The target is large ribosomal subunit protein mL53 from Fukomys damarensis.

Target sequence: MAAAMARLGLRSIKEVRVQFCPFEKNVESTRTFLQAVSSEKVRSTNLNCTVIVDVRHDGSEPCVDVLFGDGHRLIMRSAHLTAQEMFVAFASHVQARSSAGNGEKSEAGTGR

Starting nanobody, numbered sequentially along the chain: EVQLVESGGGLVQAGGSLRLSCVASGINIRNRLMAWYRQPPGNERDWVATIFGGSTKYADSVKGRFTVSRDNAKNTLYLQMNSLEPEDTATYYCWDFNSNIWGQGTLVTVSS

Every structure here is a computer model, and every binding outcome is a prediction drawn from those models.

## Step 1: Positions 54 and 98

The nanobody's Gly54, in CDR2, has no steady target contact and changes to Glu. Its Asn98, in CDR3, changes to Phe; the Asn rests against target Gln35 and makes a backbone hydrogen bond to it.

Computed binding goes up, and both mutations are kept. Phe98 lacks the hydrogen bond but covers target Leu34 as well as Gln35, while Glu54 finds no steady partner. The added hydrophobic contact is a plausible cause, though this step cannot separate the two mutations.

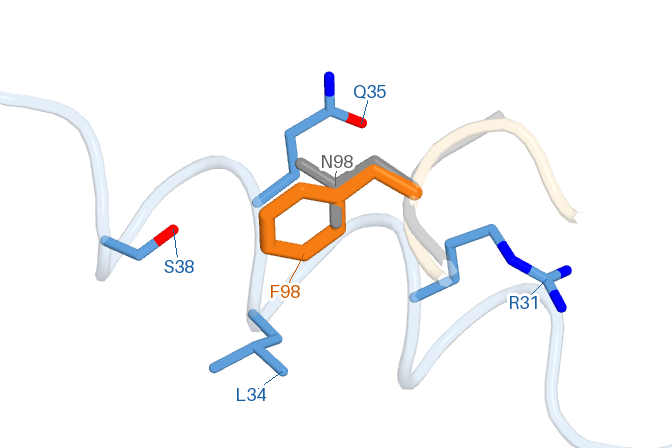
Asn98 to Phe beside target Arg31, Leu34 and Gln35, with the old side chain gray, the new one orange and target residues blue. Throughout, dashed lines are the polar contacts of just the one model drawn; the text follows the consensus of the predictions, so the two can differ.

## Step 2: Glutamine at 98

The binder's Phe98, lying against target Leu34 and Gln35, changes to Gln. The predicted effect is negative. Gln98 reaches only Gln35, and although binder Phe52 picks up Leu34, a polar amide seems a poor substitute for the ring.

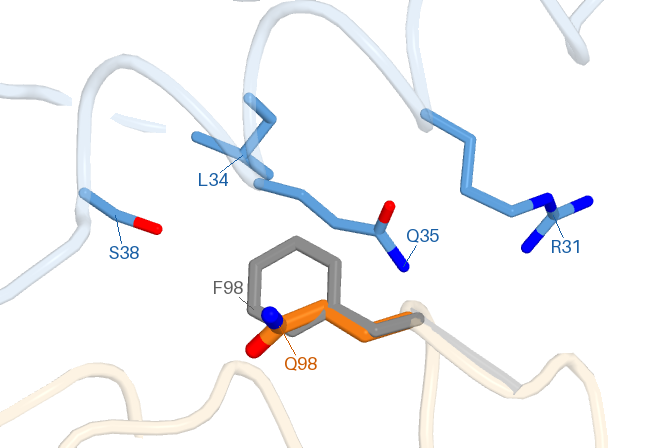
Phe98 to Gln, with target Arg31, Leu34 and Gln35.

## Step 3: Glutamate at 33

Next comes Leu33 to Glu, in CDR1, where the leucine nestles against target Phe20 and Val53. Predicted binding is sharply reduced. The variant cannot be placed reliably on the target, so its contacts are unknown. Burying a charge against this greasy patch would probably be costly.

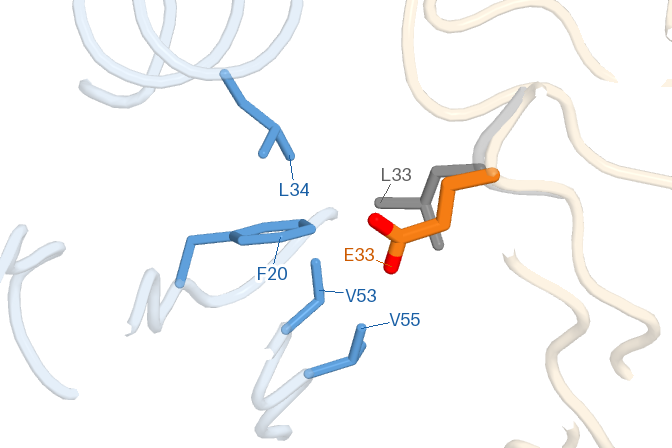
Leu33 to Glu, overlaid on the earlier design's pose, with target Phe20, Leu34, Val53 and Val55.

## Step 4: Glutamate at 97

In CDR3, Phe97 touches target Phe20, Arg31 and Leu34, and its backbone hydrogen-bonds to Arg31. Changing Phe97 to Glu is predicted to be harmful.

Glu97 forms a salt bridge with Arg31 and still meets Phe20, but the Leu34 contact and the hydrogen bond go, as does binder Asn100's contact with Arg31. The charge pair apparently cannot repay the loss of a ring in these largely hydrophobic surroundings.

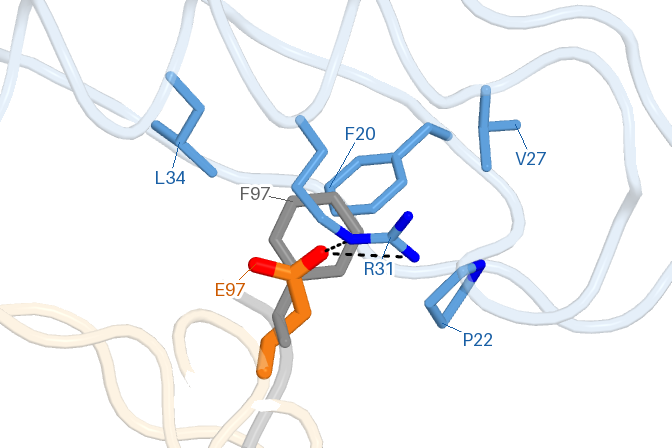
Phe97 to Glu, with target Phe20, Arg31 and Leu34.

## Step 5: Leucine at 53

The mutation is Gly53 to Leu, at a CDR2 position with no lasting target contact. It outperforms the best design so far in silico by a wide margin and is carried forward. Leu53 leans on target Arg43. Arginine has a hydrocarbon stem beneath its charged tip, which may give leucine a surface that glycine cannot reach.

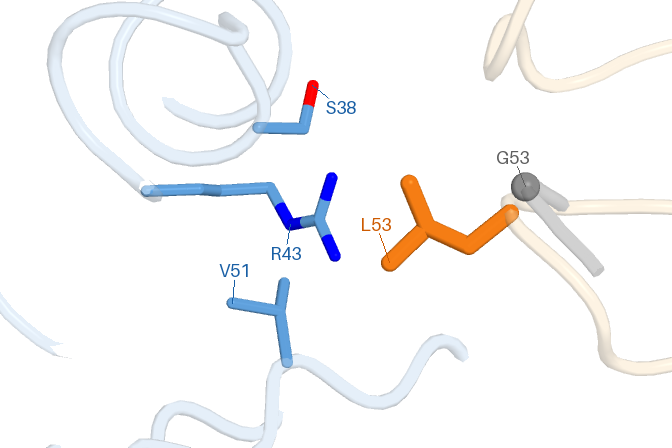
Gly53 to Leu, with target Ser38, Arg43 and Val51.

## Step 6: Tyrosine at 31

The binder's Asn31, in CDR1, only grazes target Arg43. With Asn31 to Tyr, computed binding goes down steeply.

Tyr31 meets target Glu40, but three interactions disappear: binder Leu53 with Arg43, binder Asn100 with target Arg31, and a hydrogen bond from binder Lys57 to the backbone of target Val53. The bulky ring may unsettle how the whole nanobody sits.

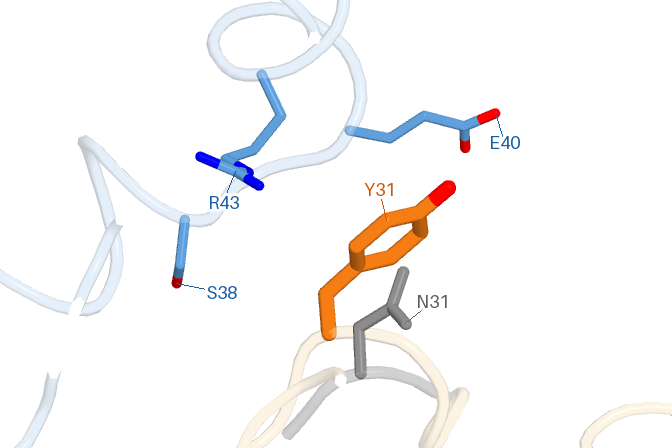
Asn31 to Tyr, with target Ser38, Glu40 and Arg43.

## Step 7: Tyrosine at 53

Here the binder's Leu53, resting on target Arg43, changes to Tyr. The variant underperforms in silico. Tyr53 keeps the Arg43 contact and hydrogen-bonds to the backbone of target Ser38, while binder Asn31 gains a hydrogen bond to target Glu40. These contacts do not explain the decline; perhaps leucine's smaller shape fits better.

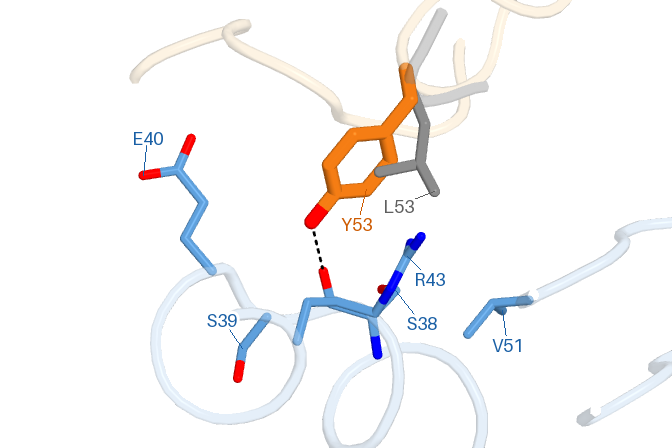
Leu53 to Tyr, with target Ser38, Glu40 and Arg43.

## Step 8: Proline at 98

The binder's Phe98, still covering target Leu34 and Gln35, changes to Pro. Predicted binding is reduced. Pro98 touches Gln35 alone. Its compact ring probably falls short of Leu34, and it may also constrain the CDR3 backbone.

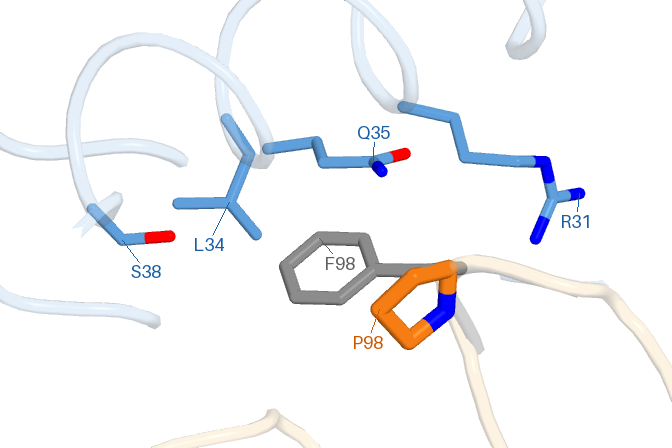
Phe98 to Pro, with target Arg31, Leu34 and Gln35.

## Step 9: Glutamate at 100

In CDR3, Asn100 sits against target Arg31. The mutation Asn100 to Glu is predicted to be helpful and joins the best design so far.

Glu100 keeps that contact and adds a salt bridge, which seems to outweigh the like charge of nearby target Glu28. The loop's other contacts shift: Phe98 gains Arg31, and Phe97 trades its packing with Arg31 and Leu34 for target Val55. Unlike step 4, this pairs a charge with Arg31 without sacrificing a ring.

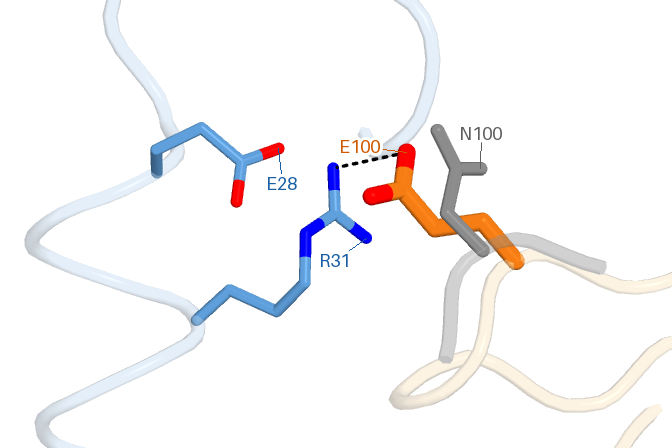
Asn100 to Glu, with target Glu28 and Arg31.

## Step 10: Histidine at 98

The binder's Phe98 now spans target Arg31, Leu34 and Gln35. For Phe98 to His, the predicted effect is strongly negative. His98 holds Leu34 and Gln35 but loses Arg31, and binder Phe97 shifts back from Val55 to Arg31 and Leu34. Being aromatic appears insufficient when the ring is smaller and more polar.

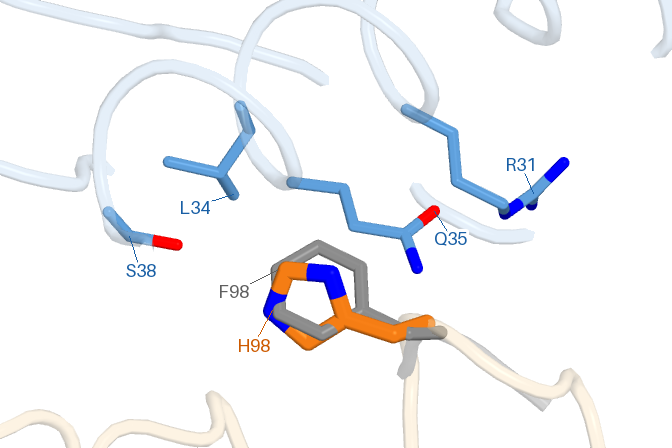
Phe98 to His, with target Arg31, Leu34 and Gln35.

## Step 11: Serine at 52

In CDR2, Phe52 lies across target Ser38, Val51 and Val53. Changing Phe52 to Ser is predicted to be very harmful. Ser52 makes no steady contact, likely leaving the valines poorly covered, and a new salt bridge between binder Glu54 and target Arg43 does not compensate.

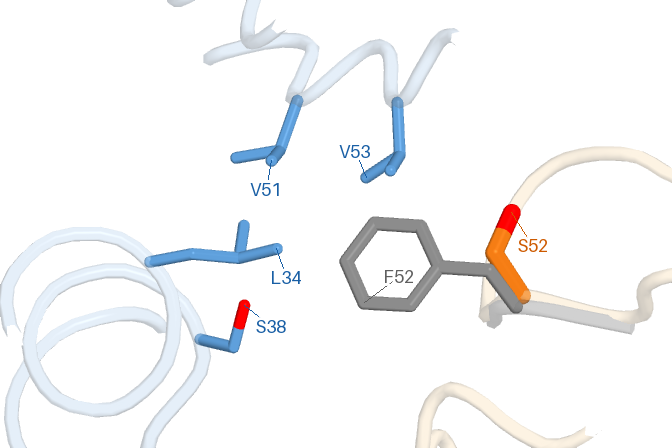
Phe52 to Ser, with target Ser38, Val51 and Val53.

## Step 12: Asparagine at 98 and 100

Phe98 to Asn and Glu100 to Asn restore two of the binder's starting residues. Phe98 contacts target Arg31, Leu34 and Gln35, while Glu100 forms the salt bridge with Arg31.

Computed binding goes down a long way. Asn98 touches only Gln35, and Asn100 meets Arg31 without a charge pair. Both losses probably matter, given the earlier single mutations at these positions.

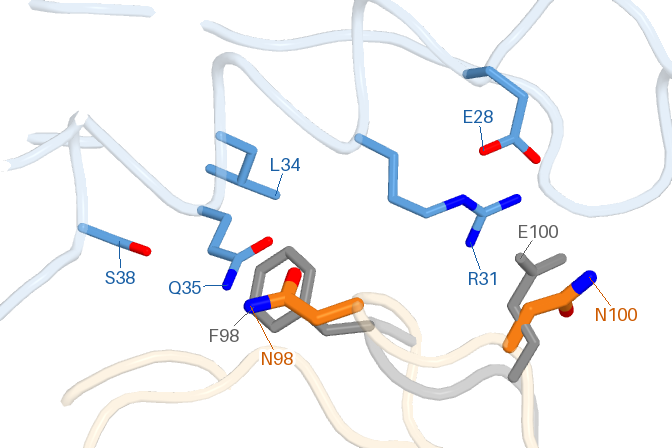
Phe98 to Asn and Glu100 to Asn, with target Glu28, Arg31, Leu34 and Gln35.

## Step 13: Alanine at 98

The binder's Phe98 changes to Ala, removing the ring that covers target Arg31, Leu34 and Gln35. Predicted binding is greatly reduced. Ala98 just brushes Arg31 and Gln35, suggesting that a nonpolar side chain also needs reach to serve here.

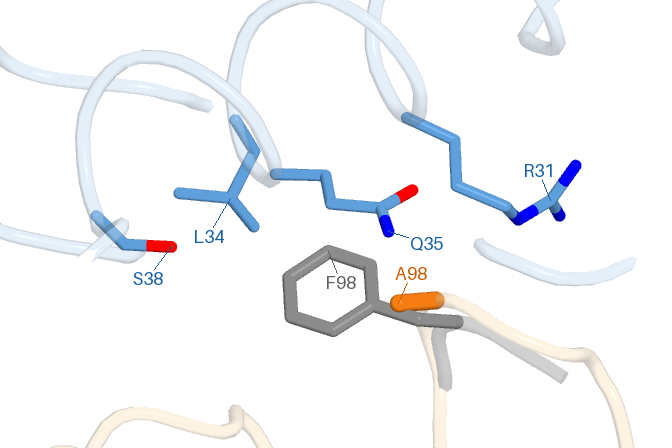
Phe98 to Ala, with target Arg31, Leu34 and Gln35.

## Step 14: Leucine at 52

The binder's Phe52, against target Ser38, Val51 and Val53, changes to Leu. This variant underperforms badly in silico. Leu52 retains only Val51, and binder Leu33 loses its contact with target Val55. Leucine is hydrophobic, but it seems to lack the breadth of the flat ring.

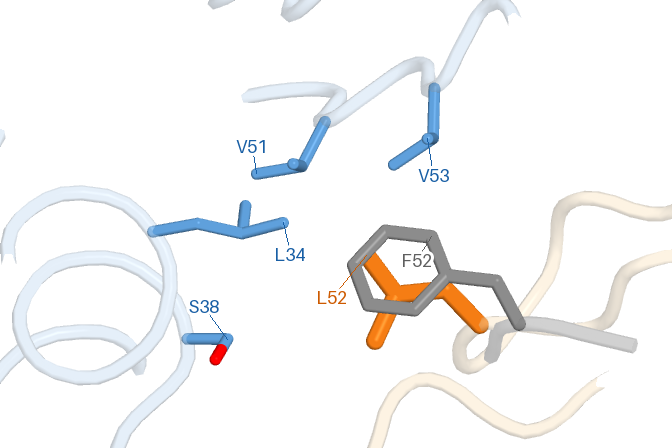
Phe52 to Leu, with target Ser38, Val51 and Val53.

## Step 15: Positions 50 and 52

Two CDR2 mutations come together: Thr50 to Asp and Phe52 to Trp. Thr50 skims target Val55, and Phe52 covers target Ser38, Val51 and Val53.

The predicted effect is strongly negative. Trp52 keeps those partners, adds Leu34 and hydrogen-bonds to the Val51 backbone. Asp50 presses against Val55, and binder Phe98 loses target Arg31. A charge beside valine could be costly, or tryptophan could be too bulky, but neither mutation is tested alone.

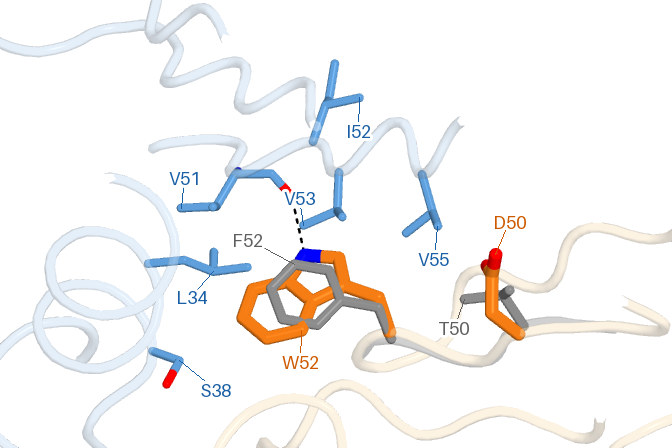
Thr50 to Asp and Phe52 to Trp, with target Leu34, Ser38, Val51, Val53 and Val55.

## Step 16: Leucine at 97 and 100

This step combines Phe97 to Leu with Glu100 to Leu. The binder's Phe97 touches target Phe20, Pro22 and Val55 and makes a backbone hydrogen bond to Arg31, Glu100's salt-bridge partner.

Computed binding goes down. Leu97 keeps everything but Phe20, Leu100 touches Arg31 without a salt bridge, and binder Phe98 loses Arg31. Either mutation, or both, could be responsible.

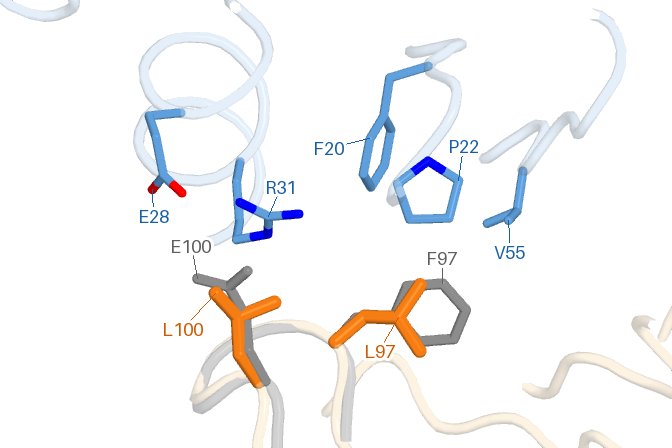
Phe97 to Leu and Glu100 to Leu, with target Phe20, Pro22, Arg31 and Val55.

## What this target wants

The best design overall comes from step 9 and carries Gly53 to Leu, Gly54 to Glu, Asn98 to Phe and Asn100 to Glu. Its modelled interface is confident, and predicted binding is greatly improved over the start.

Final sequence: EVQLVESGGGLVQAGGSLRLSCVASGINIRNRLMAWYRQPPGNERDWVATIFLESTKYADSVKGRFTVSRDNAKNTLYLQMNSLEPEDTATYYCWDFFSEIWGQGTLVTVSS

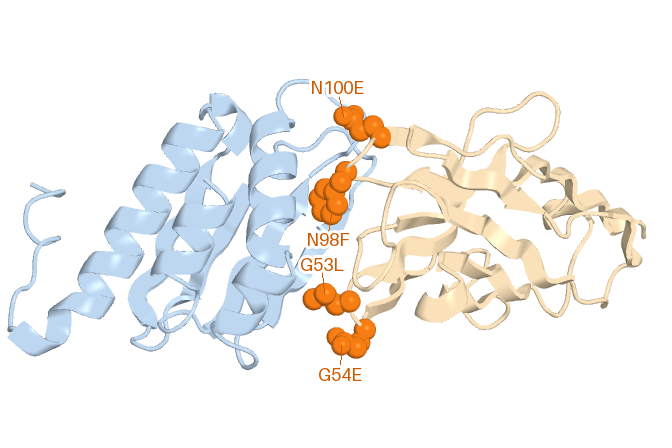
The final complex, with the target pale blue, the binder pale orange and the side chains that differ from the start as orange spheres.

The predictions favor a hydrophobic center: binder Leu33, Phe52 and Phe97 covering target Phe20, Val51, Val53 and Val55. They also favor a large nonpolar ring at binder position 98, where Phe spans the target helix at Arg31, Leu34 and Gln35 and beats every alternative tried.

Around that center, the models prefer binder Leu53 against target Arg43 and an acidic side chain at 100 to pair with target Arg31. Glu54 is never tested alone, so its value is unknown. The binder's Tyr37, Trp47, Trp95 and Trp102 contact target Phe23 or His57, and its Arg30 pairs with target Glu40, but none of these is varied.

The predictions argue against acidic residues at binder positions 33 and 97, smaller side chains at 52 and 98, and tyrosine at 31 or 53. In these models, an extra hydrogen bond or salt bridge does not make up for lost hydrophobic packing.